# Editing a nanobody against a Knr4/Smi1-like domain

The site on this Knr4/Smi1-like domain-containing protein from Aspergillaceae posed a mixed chemical problem. Acidic helices flanked an extended loop that presented hydrophobic side chains and exposed backbone, so a binder had to accommodate negative charge, cover nonpolar surface and satisfy polar groups all at once. All structures and binding effects here were model predictions, not experimental findings.

Target sequence: MSYIPPGWSEERLRTATVDDLRQVPEECLHDIDDEILENVEARKVVCQAQHNEHYRLERERRGLPPAPPKPLFEEPVDAVVQVVERAGFDDFGFIIFRAEYSDEERWDTWQEQFLKRLDDSLAQASGGKRIEEKLLTPIFDDSDLHGATLEQIQEAFETYNENEGVPPGLYVGWCVVVDKAAMESLLNPVEGEEPWVIAMDLSFDHTSEVPEGEYPGYIRVAVDSVIPEFYPFVTIMTPPELWASANPIWKSAY

Starting nanobody (VHH, 122 residues): QVQLQESGGGLVQAGGSLRLSCAASGRTLSLNSMGWFRQAPGKEREFVAAVNWLSGKTYNADSVKGRFTISRDNAKNTVSLQMNSLKPEDTAVYYCAATRLSPRRLDVLAYWGQGTQVTVSS

Backbone model:
């Protein structure tokens, strides 16, 4: 049975808009059955409220401290736009390390498809067109990195950062790594699997052996999530928290 | 929205040296590769050298290997071509190019400068 706000009819709930739902106490929204709602945007609000409640309960079960939920009635722009605009970044994104050099034509095909997906996913984000020209995904292209380990990539990043410095809005705590498997996930997709890249934690000790089942210092992130979802959430969640929310490819914090 | 401006061309005697420079302006951090092409009268445009913006890794055409050195200065948004042991065959208009793609694809989806004349006399 769905919760019905006091004084509302079933018809009022069924036809409720987002503005109508603003009148409902926020703590009650997750008790509404989203399938009742005809308005697509109102349904998304209720679905997010349900997800926020499940997320809260799951963190409690794991013994983790409370985290702020995703706001239900935020500004009409997505988190990536909010982060970039509030910080006043002139440029934003990730440095990409190329780790596969066996076939230059195949790399060029991958790069074209990857960049199109990044551009498309940002353009589809609410307010994303306002920051499109700020997006940077510069590629570190050095064939000595063919088949490089994450430790070797970390060394290359540290050398680059010491010599040149990383522009504001490009994180120094994370970079993207593209190896053969990441390329094949996009070029030879398997039905039901998202194309992905490696997000590498640059503060992690990649020289250490990682016990099975523990955070390994990297996360496979869906290509379509890199900019609109992963970028804003690396400033909000710790690396183990981000890793724990992957299934096994990370798509969203919530 | 990238603009490229070459400088440093001119007349030089065979065996001499010149240094070309290319200043990039606009959204230059969106570039992955920069470098140089040249075109002699009546000939097709020919690759000379390219560099990856971040790594500094360079690529040279066989015809200039050992004589030309490409370098970049990310702080100044410039790419330079040091040309030594110049020959009359090096006479051409030299064009700066930049792209989002790899250094081996410098002429694909590229921004181009206006060109600068290099003339090598006997």
């Amino acid at each position: 049975m769905s919760y019905i706000p006091p004084g509302w009819s079933e018809e009022r709930l069924r036809t409720a808009t987002v503005d109508d739902l603003r009148q409902v106490p926020e703590e009650c929204l997750h008790d509404i059955d989203d399938e009742i709602l005809e308005n697509v945007e109102a349904r998304k609000v209720v679905c997010q409220a349900q997800h926020n409640e499940h997320y809260r309960l799951e963190r409690e079960r794991r013994g983790l401290p409370p985290a702020p939920p995703k706001p239900l009635f935020e500004e009409p722009v997505d988190a990536v736009v909010q982060v970039v605009e509030r910080a006043g970044f002139d440029d934003f994104g990730f440095i990409i390390f190329r780790a596969e050099y066996s076939d230059e034509e195949r790399w060029d095909t991958w790069q074209e498809q990857f960049l199109k997906r990044l551009d498309d996913s940002l353009a589809q984000a609410s307010g994303g067109k306002r920051i499109e020209e700020k997006l940077l995904t510069p590629i570190f292209d050095d064939s000595d990195l063919h088949g490089a380990t994450l430790e070797q990539i970390q060394e290359a990043f540290e050398t680059y950062n010491e010599n040149e410095g990383v522009p504001p809005g490009l994180y120094v705590g994370w970079c993207v790594v593209v190896d053969k498997a990441a390329m094949e996930s996009l070029l030879n997709p398997v039905e039901g699997e998202e194309p992905w890249v490696i997000a590498m934690d640059l503060s992690f000790d990649h020289t250490s052996e990682v016990p099975e089942g523990e955070y390994p210092g990297y996360i496979r992130v869906a290509v379509d999530s890199v900019i609109p979802e992963f970028y804003p959430f690396v400033t909000i969640m710790t690396p183990p928290e981000l890793w724990a929310s992957a299934n096994p490819i990370w798509k969203s914090a919530y | 929205q990238v603009q490229l401006q070459e400088s440093g061309g001119g007349l030089v005697q065979a065996g001499g040296s010149l240094r070309l420079s290319c200043a990039a302006s606009g959204r230059t951090l969106s570039l992955n590769s920069m470098g140089w092409f040249r075109q002699a009268p009546g000939k097709e445009r020919e690759f000379v050298a390219a560099v990856n913006w971040l790594s500094g890794k360079t690529y040279n055409a066989d015809s200039v290997k050992g004589r030309f050195t490409i370098s970049r200065d990310n702080a100044k948004n410039t790419v330079s071509l040091q040309m030594n042991s110049l020959k009359p065959e090096d006479t051409a208009v030299y064009y700066c190019a930049a792209t989002r793609l790899s250094p081996r694809r410098l002429d694909v989806l590229a921004y181009w400068g206006q060109g600068t004349q290099v003339t090598v006399s006997s």

Numbering ran sequentially along each chain, without an antibody numbering scheme. Each round edited the current lead, initially the starting nanobody.

## Round 1: R105V and L109N

The prediction for R105V with L109N was affinity-enhancing, and the pair was carried forward. In CDR3, Arg105 had rested against target Asp108 and formed a salt bridge with it; Val105 kept only the packing. Neither Leu109 nor Asn109 steadily touched the target. Binder Asn32 and Arg100 gained hydrogen bonds to target Thr137, but the contacts did not reveal which edit helped.

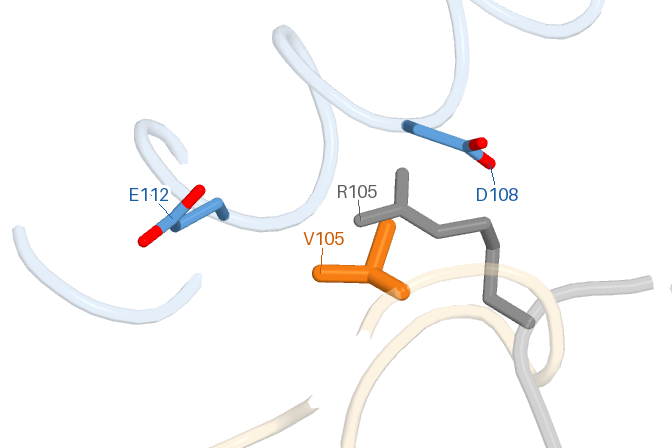
R105V beside target Asp108 and Glu112, with the old side chain gray, the new one orange and target residues blue. Each close-up shows one of several predicted models, with close polar atoms joined by dashes; some don't hold up in repeat predictions, and the text doesn't count them.

## Round 2: K57S, V105R and N109D

Here K57S, V105R and N109D kept predicted binding about steady, leaving the current lead unchanged. Lys57 in CDR2 had packed against target Asp142 and hydrogen-bonded to Ser143, whereas Ser57 only grazed Asp141 and Asp142. The restored Arg105 formed a salt bridge with target Glu112, and Asp109 stayed out of steady contact. Gains and losses may have cancelled.

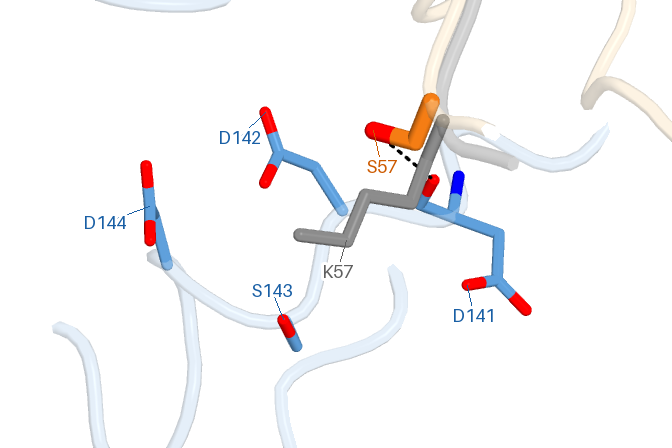
K57S with target Asp141, Asp142, Ser143 and Asp144.

## Round 3: N52D

Against the current lead, N52D was predicted to be much weaker and was dropped. Asn52 in CDR2 had hydrogen-bonded to the backbone of target Ile139 and Asp141. Asp52 kept only the latter bond and placed a negative charge beside Asp141. Exchanging an amide for a carboxylate probably both removed a needed donor and introduced repulsion.

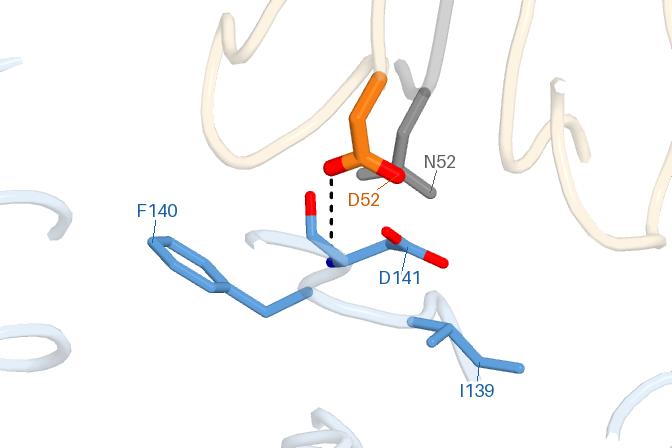
N52D with target Ile139, Phe140 and Asp141.

## Round 4: L29P, N32R and L101V

L29P, N32R and L101V amounted to a large downgrade in predicted binding and were discarded. In CDR1, Leu29 had covered target Leu136 and Pro167, but Pro29 held no steady contact. Arg32 lay against target Leu136, abandoning the hydrogen bonds that Asn32 had made to the Thr137 and Ile139 backbone. In CDR3, Val101 touched target Leu115 instead of Glu112. The CDR1 losses offered a plausible cause, though no edit was isolated.

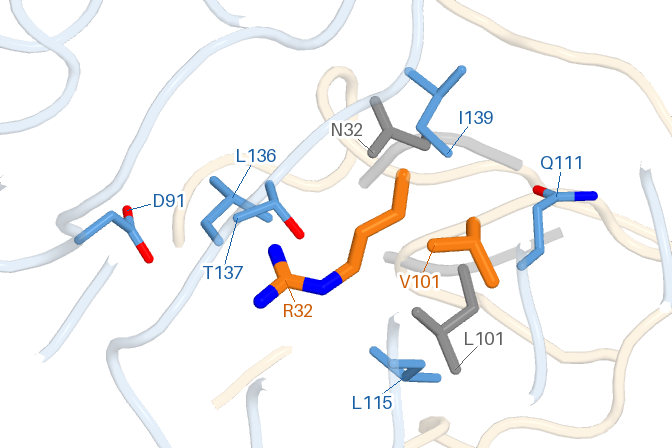
N32R and L101V with target Asp91, Gln111, Leu115, Leu136, Thr137 and Ile139, the old binder overlaid on the new pose.

## Round 5: R100P

The model marked R100P as strongly affinity-reducing, and it was not kept. Arg100 in CDR3 had linked a target helix to the extended loop, packing on Leu115, pairing with Asp119 and hydrogen-bonding to Thr137. Pro100 retained only a backbone hydrogen bond to target Gln111, and binder Asn32 also lost its hold on the loop. Arginine's long stem and charged tip appeared to suit this mixed surface.

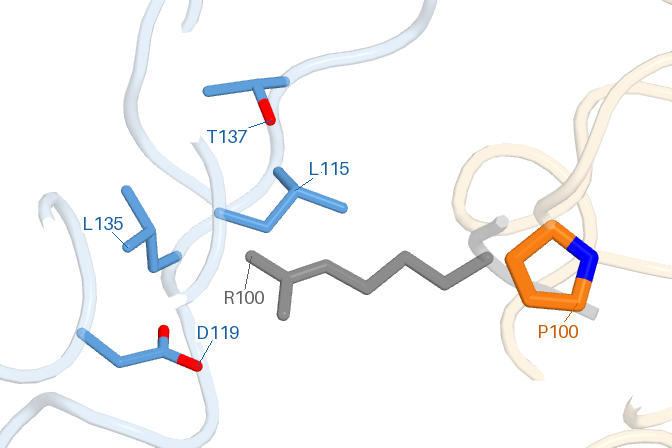
R100P with target Leu115, Asp119, Leu135 and Thr137.

## Round 6: S55R

Here S55R sharply lowered predicted binding and was set aside. Ser55 in CDR2 had sat against target Phe140 and hydrogen-bonded to the Asp141 backbone. The variant could not be docked with confidence, so its contacts were unknown. Arginine may have been too bulky for this close approach, despite the acidic surroundings.

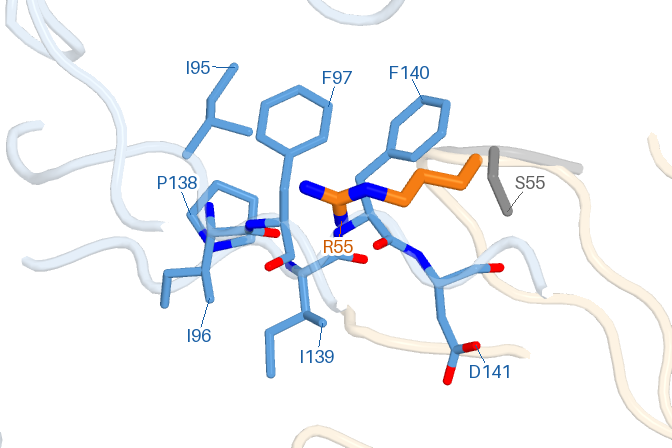
S55R overlaid on the earlier pose, with target Ile95, Ile96, Phe97 and Pro138 through Asp141.

## Round 7: K57S

Compared with the current lead, K57S was predicted to be stronger, and it was adopted. Lys57 gave up its contacts with target Asp142 and Ser143, while Ser57 and nearby binder Tyr59 each gained a hydrogen bond to the Asp141 backbone. The shorter side chain possibly let CDR2 settle against the loop. In hindsight, the accompanying edits in round 2 may have masked this benefit.

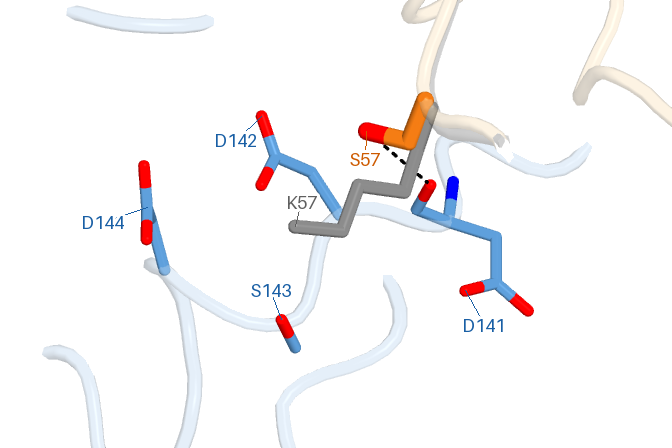
K57S alone, with target Asp141, Asp142, Ser143 and Asp144.

## Round 8: N52I, R104D and V105L

N52I, R104D and V105L represented a severe downgrade in modelled binding and were rejected. Previously, binder Asn52 had bonded to the loop backbone, Arg104 in CDR3 had formed salt bridges with target Glu104 and Asp108, and Val105 had packed on Asp108. No reliable binding mode emerged for the variant. Isoleucine lacked the amide, and aspartate would have faced two acids, but the individual effects could not be separated.

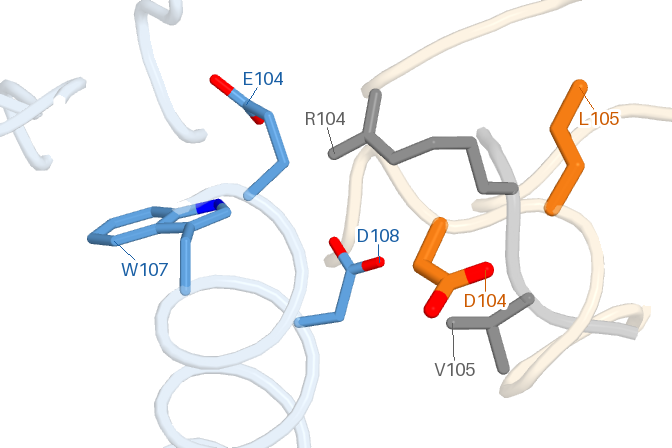
R104D and V105L overlaid on the earlier pose, with target Glu104, Trp107 and Asp108.

## Round 9: L54I, S55L and R100N

The prediction for L54I, S55L and R100N was strongly affinity-reducing, so the current lead stood. Leu54 in CDR2 had nestled among target Pro138, Phe140 and Tyr160, while binder Ser55 had bonded to the loop and Arg100 had paired with target Asp119. The variant's placement was too uncertain to assign contacts. Altered branching at 54, added bulk at 55 and lost charge and reach at 100 were all possible causes.

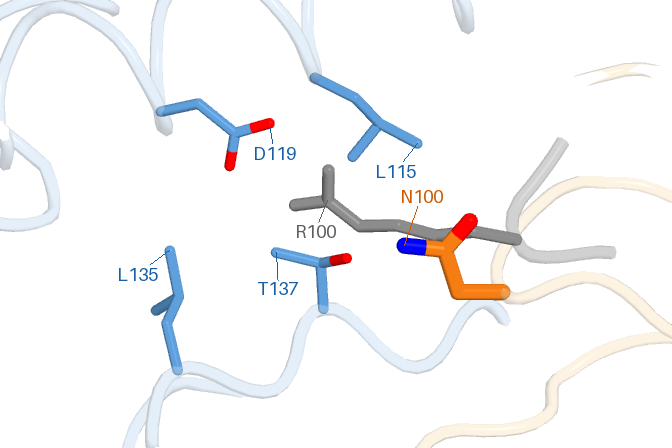
R100N overlaid on the earlier pose, with target Leu115, Asp119, Leu135 and Thr137.

## Round 10: N32W

Here N32W greatly lowered computed binding and was discarded. Asn32 had bonded to the backbone of target Thr137 and Ile139 and packed on Pro138 and Ile139. Trp32 contacted Leu136 instead, and binder Leu29 lost target Leu136 and Pro167. Although binder Leu31 picked up some packing, the large indole seemed to have pushed CDR1 out of position.

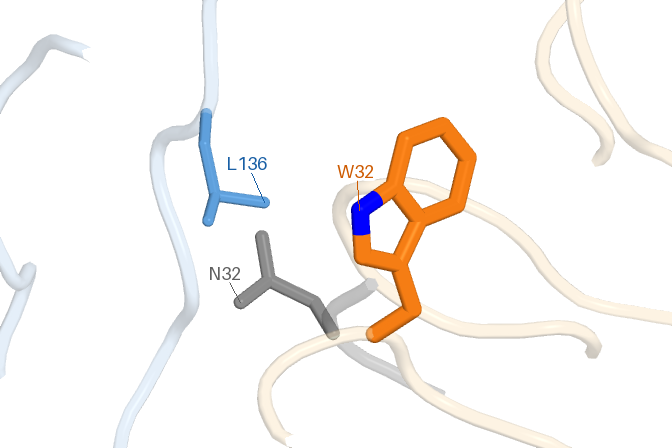
N32W beside target Leu136, the old binder overlaid on the new pose.

## Round 11: T28V, L31V and N32S

Relative to the current lead, T28V, L31V and N32S gave stronger predicted binding, and all three CDR1 edits were carried forward. Position 28 remained without steady contact, and Val31 brushed target Pro138, which Leu31 had not steadily touched. Ser32 kept the packing and backbone bond at target Ile139 but relinquished Thr137 and Pro138. Binder Leu54 additionally reached target Ile95, while Ser57 lost its bond to Asp141. Smaller side chains at 31 and 32 may have eased the fit, though no single edit could be credited.

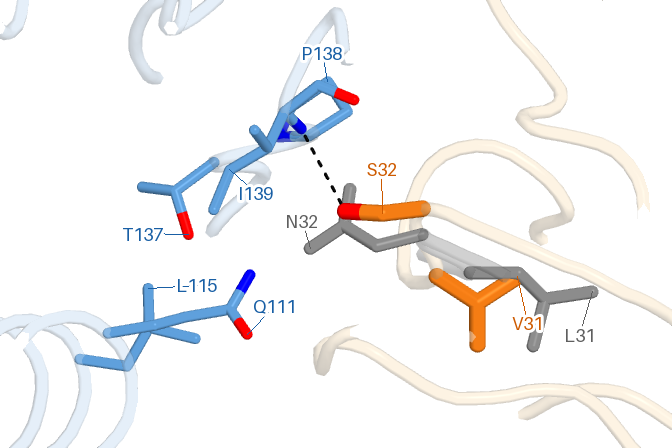
N32S and L31V with target Gln111, Leu115, Thr137, Pro138 and Ile139.

## Round 12: N52S

N52S counted as a downgrade in predicted binding and was not retained. Ser52 preserved the packing and backbone bond at target Asp141 but lost the bond to Ile139, as Asp52 had. Serine was probably too short to bridge both backbone sites as asparagine did.

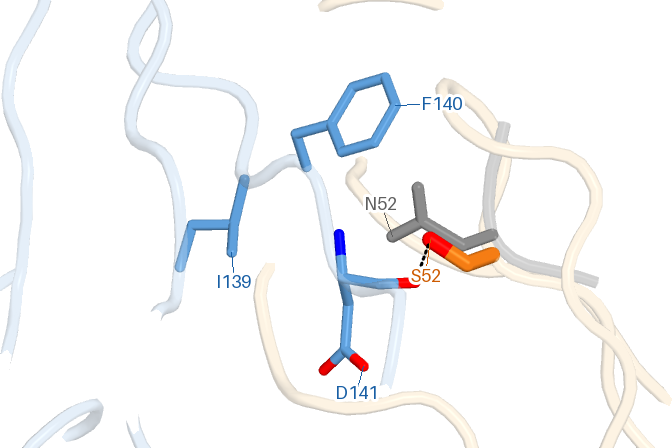
N52S with target Ile139, Phe140 and Asp141.

## Round 13: L54T and S55Y

The model marked L54T with S55Y as strongly affinity-reducing, and both were dropped. Thr54 still touched target Phe140 and Tyr160 but no longer Ile95 or Pro138. Tyr55 traded serine's bond to the target Asp141 backbone for one to Asp142. Binder Ser32, Asn52 and Tyr59 each lost a bond to the loop backbone, suggesting that the pair had unseated the surrounding network.

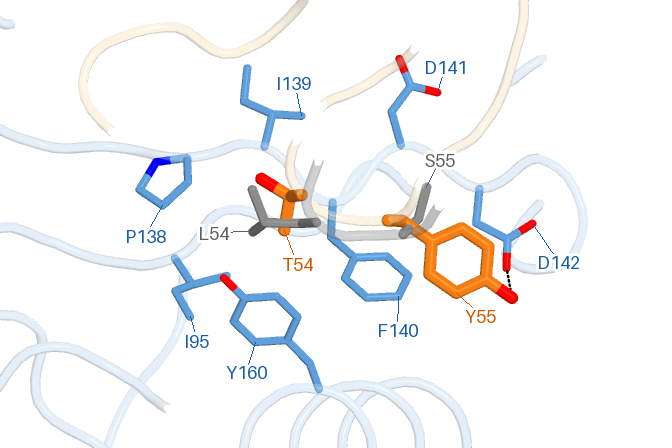
L54T and S55Y with target Ile95, Pro138 through Asp142, and Tyr160.

## Round 14: S32P and L101F

Here S32P with L101F lowered predicted binding, and the current lead remained. Pro32, which had no hydrogen-bond donor, packed on target Pro138 and lost serine's contacts with Ile139. Phe101 added target Glu112 to leucine's contact with Gln111, while binder Asn52 lost its bond to Asp141. The extra packing apparently did not offset the missing bonds.

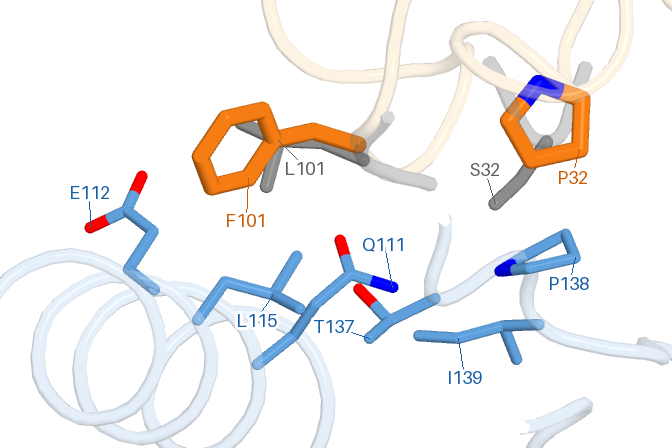
L101F and S32P with target Gln111, Glu112, Leu115, Thr137, Pro138 and Ile139.

## Round 15: V31L and L54A

Against the current lead, V31L with L54A was predicted to be weaker and was not kept. Leu31 lost valine's light contact with target Pro138. Ala54, like Thr54, reached target Phe140 and Tyr160 but not Ile95 or Pro138, probably underfilling this hydrophobic patch. Binder Ser102 also lost hydrogen bonds to target Asp108 and Gln111, so the cause remained uncertain.

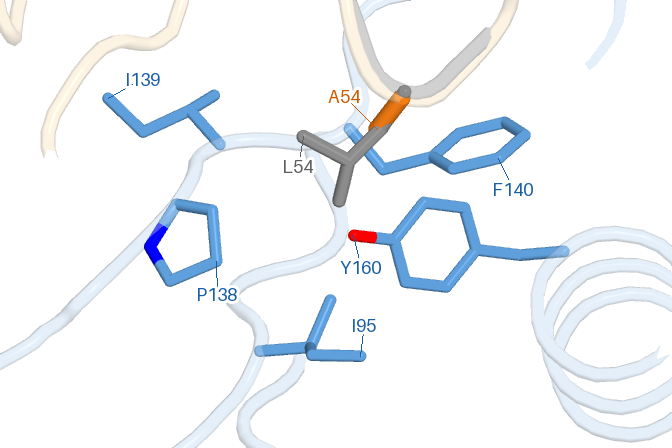
L54A with target Ile95, Pro138, Ile139, Phe140 and Tyr160.

## The resulting design

The best design emerged from round 11 and carried T28V, L31V, N32S, K57S, R105V and L109N. It was predicted to bind far better than the starting nanobody, with a confidently modelled interface.

Final sequence: QVQLQESGGGLVQAGGSLRLSCAASGRVLSVSSMGWFRQAPGKEREFVAAVNWLSGSTYNADSVKGRFTISRDNAKNTVSLQMNSLKPEDTAVYYCAATRLSPRVLDVNAYWGQGTQVTVSS

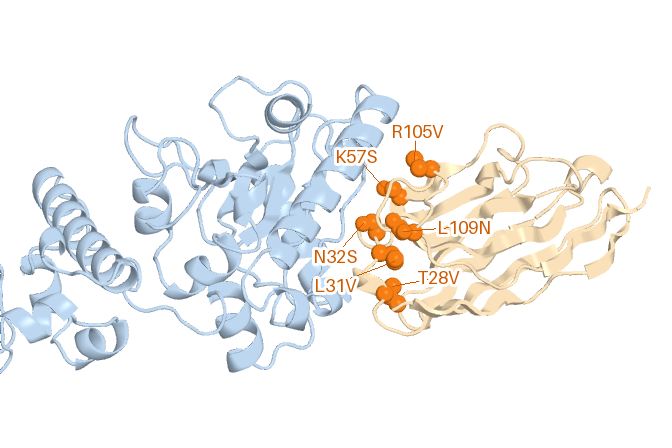
The final complex, with the target pale blue, the binder pale orange and side chains differing from the start as orange spheres.

## What the target asked of a binder

Along the target backbone from Ile139 to Asp141, the predictions favored compact, neutral hydrogen-bonding side chains: serine or asparagine at binder position 32, asparagine at 52 and serine at 55. Serine was also preferred to lysine at 57. Binder Leu54 covered target Ile95, Pro138, Phe140 and Tyr160, and Leu29 covered Leu136 and Pro167, although both leucines were replaced only alongside other edits.

Positive charge appeared useful in particular places. The favored design paired binder Arg100 with target Asp119, Arg104 with Glu104 and Asp108, and the unedited Arg27 with Asp91, yet needed no basic residue at 57 or 105. The predictions argued against bulk at 32 or 55, an acid at 52 and proline at 100, and more tentatively against shortening Leu54 or reversing the charge at 104.